# Shaping a nanobody around a loop leucine of a ParE-like toxin

A leucine sits in a loop of the ParE-like toxin domain-containing protein from Enterobacterales, a hydrophobic side chain flanked by a serine and an arginine. This protein is the target, and the binder is a nanobody (VHH) that covers the loop. All structures here are predicted, and every verdict on binding is computed from their interfaces rather than measured.

Target sequence: MLIVTSHANENVINRSFSMLSEYYDGKKVYQVIKPKHYLSIHVSLRWRLLSKDKGHRWVLMTHERYNKQIKF

Starting nanobody: EVQLVESGGGLVQPGGSLRLSCAASGFTSNVLSEGWFRQAPGQEREFVAAISWKIGTTDYSDSAEGRFTISRDNAKNTVYLQMNSLKPEDTGVYFCARLERGSDGAPLDVWGQGTQVTVSS

The predicted pose of the binder on its target:
């Protein structure tokens, strides 16, 4: 499930769906963020997908918001 | 493996301008976007600006919008950041970055070594 919390343009959203499709196909397109073991996918230099629940929900956000979110 | 080399940093007075360059060389893979981050001492790297590889769509941080312009010269494989109306808050090390697909298909961030920008009286 993809959740968008910022004003992302269509190109970013489409790339996000493509990256998630690769993730569900078993490709290692993600990084594990320690110590909380969040999953992260880099969509572009500014945009990140973050999952706090081992890949069930993905939130699309800017790098600025992502840096804050990975602390919690 | 691609190598990114920044240049154009330096000391400038408030209100001044600088133009940063990022030249790419070496092995290339599927490039998705190019851009700039910056880091002040004791802070995390902060996004500044990016340009997508194929379409050329630009994206700017709130602090850069209206003052900085990113551009790319494909013939020289070089990305530029024109920085105008510089403020002391813009002081930091500026890193050129690329997002590529690696040989295993995974997204890969490639970073340059950084160039120092100091805005001071």
């Amino acid at each position: 499930m993809l959740i968008v919390t910022s004003h992302a343009n269509e190109n970013v959203i489409n790339r996000s769906f493509s990256m998630l499709s690769e993730y569900y196909d078993g490709k290692k397109v993600y990084q594990v963020i320690k110590p909380k073991h969040y999953l992260s996918i880099h969509v572009s230099l500014r945009w990140r997908l973050l999952s706090k629940d081992k890949g069930h929900r993905w939130v699309l956000m800017t790098h600025e918001r992502y840096n804050k979110q990975i602390k919690f | 493996e691609v190598q990114l080399v920044e240049s154009g940093g330096g000391l400038v007075q408030p209100g001044g301008s600088l133009r940063l360059s990022c030249a790419a060389s070496g092995f290339t893979s599927n490039v998705l976007s190019e851009g700039w981050f910056r880091q002040a001492p004791g802070q995390e790297r902060e996004f500044v600006a990016a340009i997508s590889w194929k379409i050329g769509t630009t994206d700017y941080s709130d602090s850069a919008e209206g003052r900085f312009t990113i551009s790319r010269d494909n013939a020289k494989n070089t990305v530029y950041l024109q920085m105008n109306s510089l403020k002391p808050e813009d002081t930091g090390v500026y890193f050129c970055a690329r997002l590529e697909r690696g040989s295993d298909g995974a997204p890969l961030d490639v970073w340059g070594q950084g160039t120092q920008v100091t805005v001071s009286s």

Residues are numbered sequentially along each chain, not by an antibody scheme. At the start, binder F37, F47, A50, A97 and L99 surround that leucine, target L45. Binder E44, D59 and R101 form salt bridges with target K71, R46 and E22, respectively. Each design edits the incumbent, the best nanobody so far, and is compared with it.

## I to T at position 55

Changing I to T at position 55 leaves predicted binding about the same. Neither side chain makes a lasting target contact from this CDR2 position, so the added polarity probably goes unfelt. The incumbent stays.

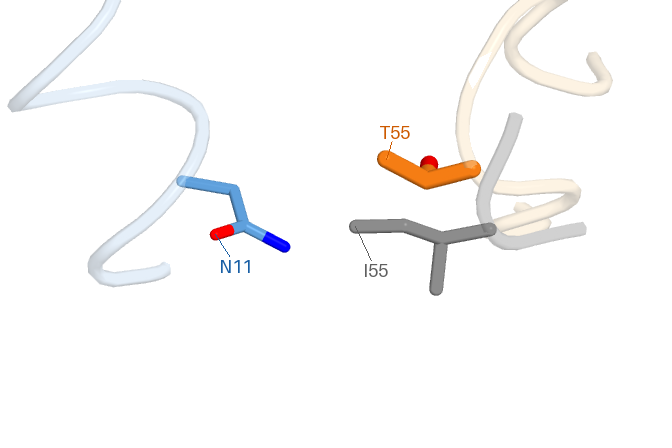
I to T at position 55 with target N11, showing the old side chain in gray, the new one in orange and the target in blue. Only one of the repeated predictions is pictured each time, with dashes for its possible hydrogen bonds; a bond that most other predictions lack is treated as absent in the text.

## L to H at position 32

The CDR1 edit L to H at position 32 brings a predicted gain and is kept. Leucine only grazes target R15, whereas histidine rests against both R15 and S44. A flat, polar ring may suit these polar neighbours better.

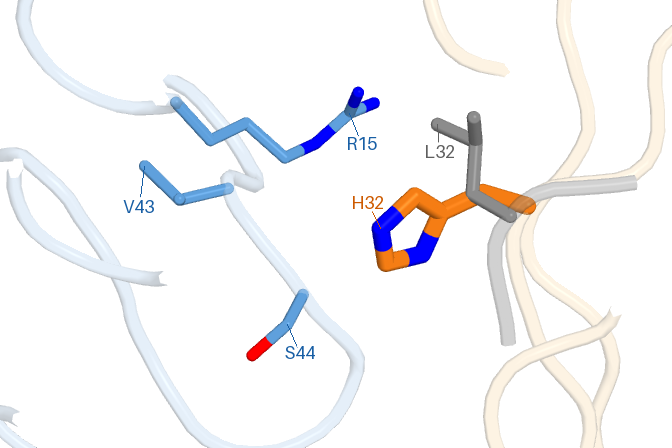
L to H at position 32, with target R15, V43 and S44.

## L to I at position 99

With L to I at position 99, in CDR3, the modelled interaction gets weaker, so leucine stays. Both isomers lie against target S44 and L45, and the contacts do not explain the difference.

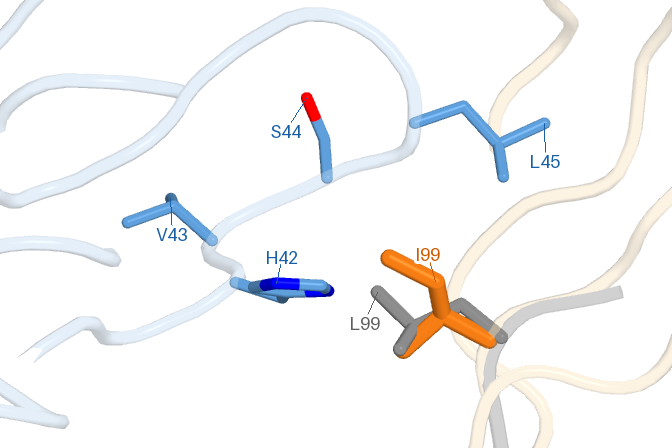
L to I at position 99, with target H42 through L45.

## G to W at position 35 and R to E at position 101

Combining G to W at position 35 with R to E at position 101 causes a large predicted loss, and the nanobody cannot be placed reliably. In the incumbent, CDR1 G35 lies at the edge of target L45, while CDR3 R101 touches target M19 and pairs with E22. Tryptophan may crowd the leucine and glutamate may repel E22, but this design cannot separate the two.

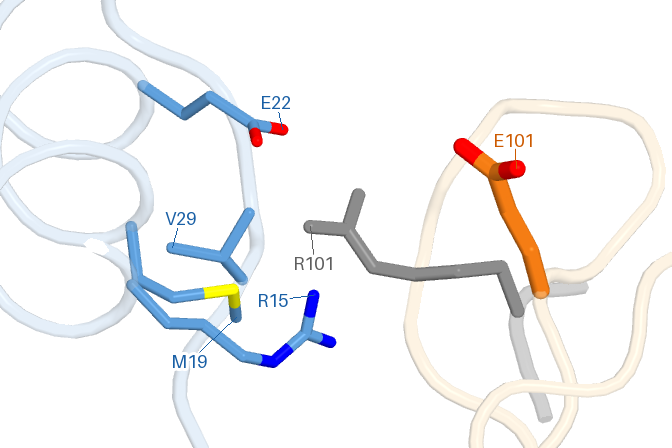
R to E at position 101, laid onto the incumbent's pose, with target R15, M19, E22 and V29.

## S to E at position 33 and P to Q at position 107

The design with S to E at position 33 and P to Q at position 107 is predicted to bind more tightly and becomes the incumbent. In CDR1, serine hardly reaches target L45, but glutamate lies against it and hydrogen-bonds to its backbone. In CDR3, glutamine keeps proline's contact with target M19, gives up V29, and adds backbone-mediated hydrogen bonds with Q31, H42 and V43.

Both longer side chains seem to satisfy exposed backbone groups, though neither can take sole credit. Elsewhere, binder E46 and F47 engage target E64, binder A106 meets target V29, and binder H32 leaves target S44.

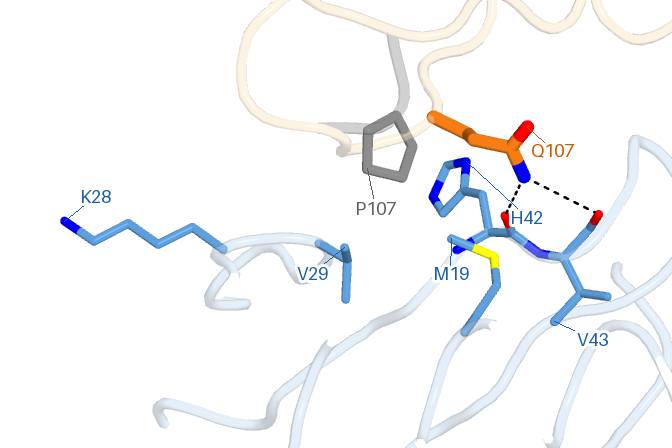
P to Q at position 107, with target M19, V29, H42 and V43.

## L to V at position 99 and D to Y at position 104

Pairing L to V at position 99 with D to Y at position 104 gives a predicted loss, and neither is kept. The shorter valine holds target L45 but no longer reaches S44. Position 104, also in CDR3, merely trades a glancing contact with target K28 for one with K27. The recently gained contacts with target E64 and V29 disappear, which may contribute.

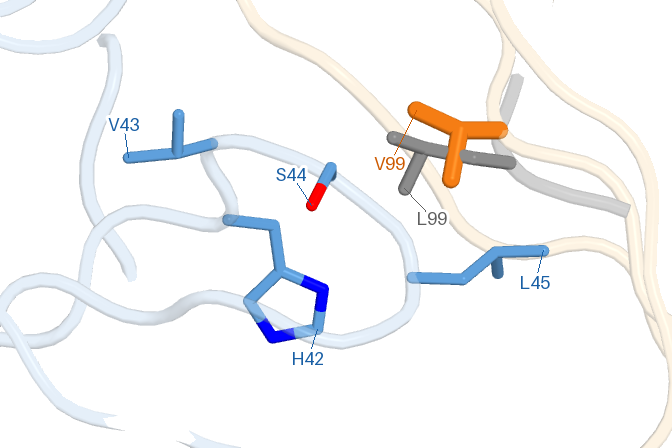
L to V at position 99, with target H42 through L45.

## E to Y at position 33 and R to W at position 101

After E to Y at position 33 and R to W at position 101, the modelled interaction gets much weaker. No dependable binding geometry emerges. The edits remove the side chains that bond to the target's L45 backbone and pair with its E22, jobs that bulky aromatics probably cannot take over.

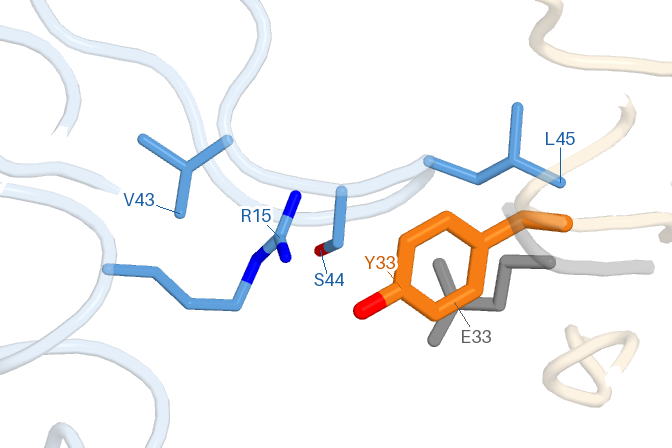
E to Y at position 33, with target R15, V43, S44 and L45.

## L to H at position 99 and D to Y at position 104

A design carrying L to H at position 99 and D to Y at position 104 is predicted to bind more weakly. Histidine retains target S44 and L45 and adds packing and a hydrogen bond at H42, while tyrosine only skims K28 and V29. The contacts with target E64 vanish again, as does binder A106's packing on target V29. An extra hydrogen bond may not repay the cost of putting a polar ring beside a leucine.

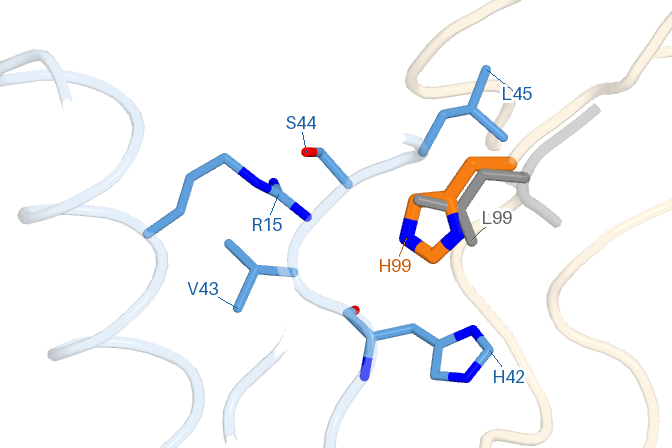
L to H at position 99, with target R15 and H42 through L45.

## D to N at position 104

The edit D to N at position 104 makes no appreciable predicted difference and is not carried forward. Both residues just brush target K28, suggesting that the negative charge contributes little.

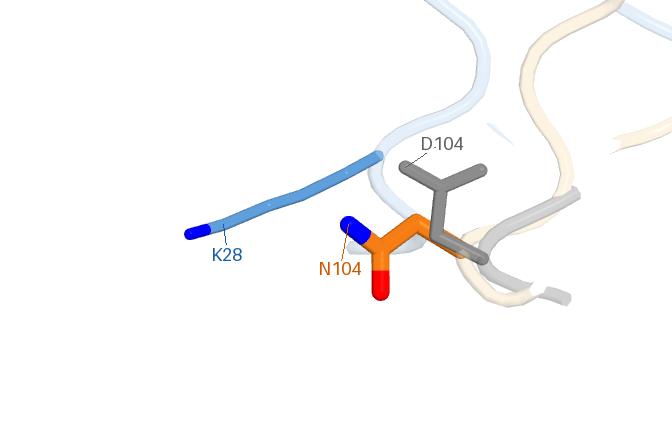
D to N at position 104, with target K28.

## G to V at position 35

A large predicted loss follows G to V at position 35. The model finds no convincing placement for this design. Glycine's faint contact with target L45 probably understates its role: having no side chain may leave room for the leucine, which would also fit the earlier result with tryptophan.

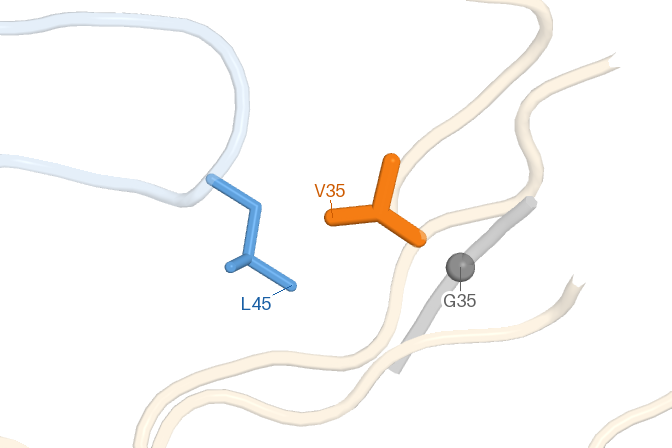
G to V at position 35, with target L45.

## A to L at position 106 and D to I at position 109

With A to L at position 106 and D to I at position 109, the modelled interaction gets stronger, and both CDR3 edits join the incumbent. Leucine extends alanine's contact with target V29 to Y30. Isoleucine surrenders aspartate's hydrogen bond to target H42 and salt bridge with R48, and instead nestles against H42 and L45.

Binder E44 and Q107 also gain hydrogen bonds to target N67 and H42, respectively. For the pair together, broader hydrophobic contact appears to outweigh the lost charge pair.

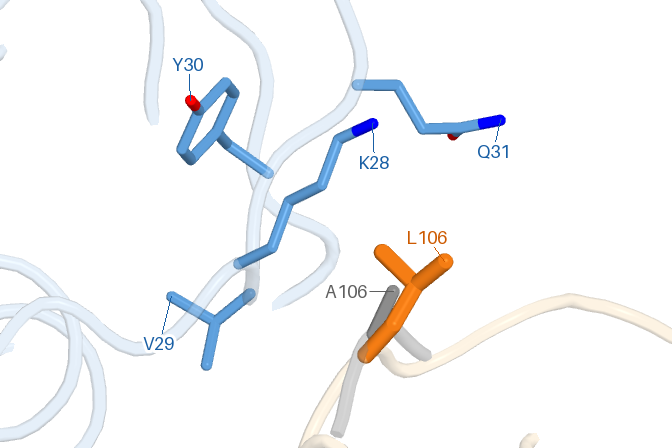
A to L at position 106, with target K28 through Q31.

## L to G at position 99

The design with L to G at position 99 is predicted to bind far more weakly. Packing against target S44 and L45 all but disappears, probably leaving a cavity, and framework contacts with target E64 are lost. A new salt bridge from binder D62 to target R46 does not compensate.

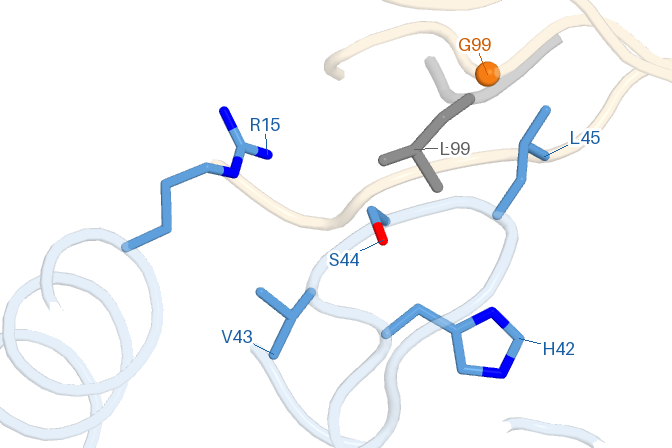
L to G at position 99, with target R15 and H42 through L45.

## E to G at position 33

Changing E to G at position 33 produces a predicted loss. Glycine loses both the packing on target L45 and the hydrogen bond to its backbone, and the framework lets go of target E64. This single edit shows that the glutamate matters in its own right, and it stays.

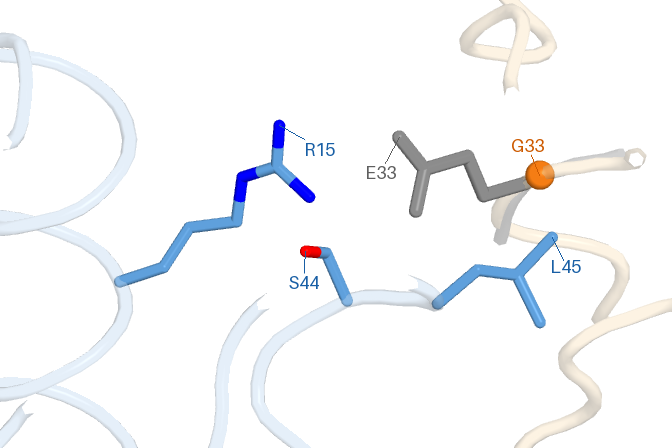
E to G at position 33, with target R15, S44 and L45.

## H to L at position 32

Reverting H to L at position 32 yields a predicted gain and a new incumbent. Histidine by now only grazes target R15, and leucine makes no steady contact. However, neighbouring binder E33 gains a salt bridge with target R15 and contact with S44, although binder A97 loses target L45. The benefit is probably indirect: histidine helps beside a serine at position 33 but may hinder a glutamate there.

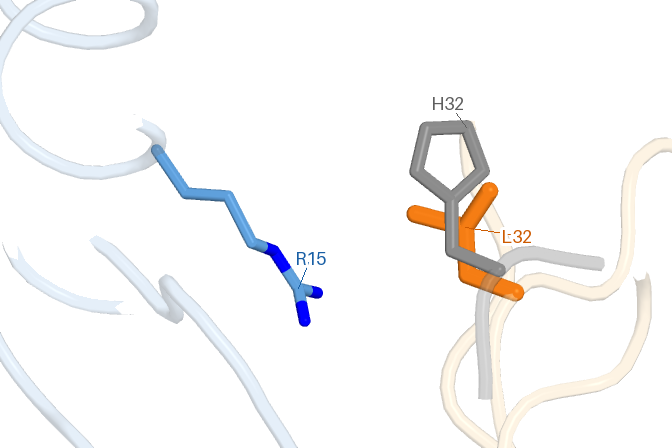
H to L at position 32, with target R15.

## E to S at position 33 and I to D at position 109

When E to S at position 33 accompanies I to D at position 109, the modelled interaction gets far weaker. Aspartate recovers its bonds to target H42 and R48, but serine forfeits those to R15 and the L45 backbone. Both positions stop packing on target L45, as do binder F47 and A50, suggesting that the whole pocket loosens.

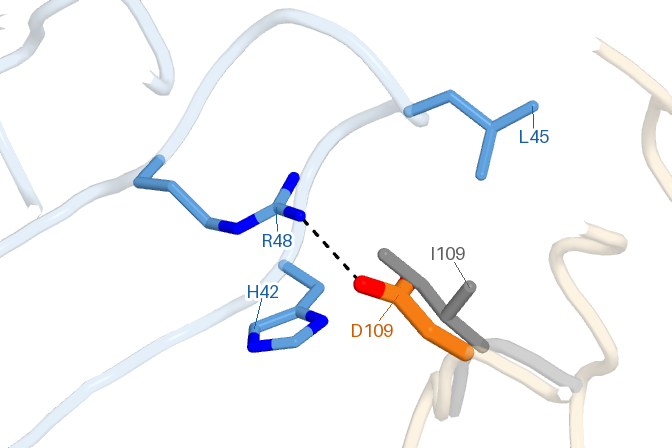
I to D at position 109, with target H42, L45 and R48.

## E to T at position 33 and R to Y at position 101

Together, E to T at position 33 and R to Y at position 101 give a large predicted loss, with no trustworthy model of the complex. The incumbent's salt bridges to target R15 and E22 both lose their charged partners, and threonine may be too short to reach the target's L45 backbone. Each edit's share is unknown.

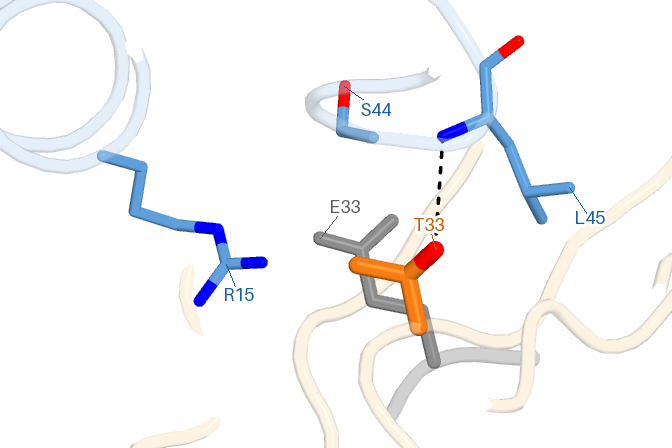
E to T at position 33, with target R15, S44 and L45.

## D to K at position 59 and L to Q at position 108

With D to K at position 59 and L to Q at position 108, the nanobody is predicted to bind more weakly, so the incumbent stands. In CDR2, lysine loses aspartate's salt bridge with target R46, which probably repels it, and barely reaches N9. Position 108 stays at the fringe of target Q31 and H42. Binder E33 also parts from target R15, and binder F47 and A50 from target L45.

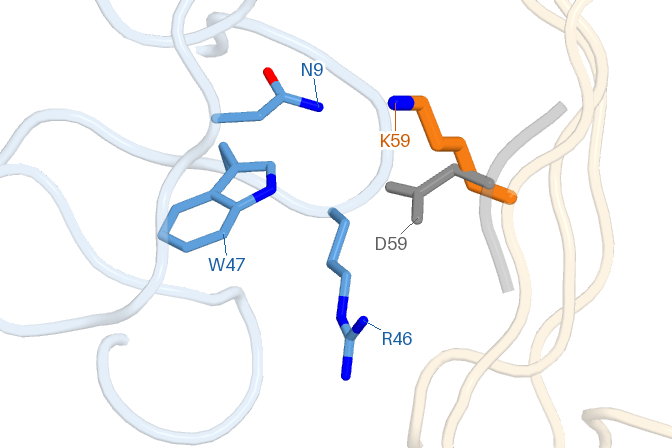
D to K at position 59, with target N9, R46 and W47.

## The resulting nanobody

The best design overall carries S to E at position 33, A to L at position 106, P to Q at position 107 and D to I at position 109. It is predicted to bind far more tightly than the start, through a confidently modelled interface.

Final sequence: EVQLVESGGGLVQPGGSLRLSCAASGFTSNVLEEGWFRQAPGQEREFVAAISWKIGTTDYSDSAEGRFTISRDNAKNTVYLQMNSLKPEDTGVYFCARLERGSDGLQLIVWGQGTQVTVSS

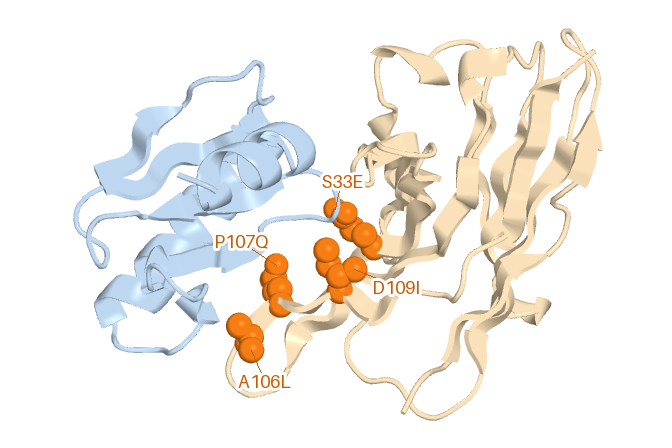
The final complex, with the target in pale blue, the binder in pale orange and side chains that differ from the start as orange spheres.

## What this target wants

The predictions favor a snug pocket around target L45, lined by binder F37, F47, A50, L99 and I109, with glycine at position 35. Leucine fares best among the residues tried at position 99, even against isoleucine. Glutamate suits position 33, where it reaches both the target's loop backbone and R15. In CDR3, hydrophobic residues at 106 and 109 and a hydrogen-bonding glutamine at 107 are favored, though each is tested only in a pair.

Around the pocket, the models favor keeping binder E44, D59 and R101 opposite target K71, R46 and E22, although no single edit isolates these salt bridges. Positions 55 and 104 tolerate modest edits, and the choice at 32 depends on context. The predictions argue against adding bulk at 35, shrinking 99, replacing E33 or reversing the paired charges.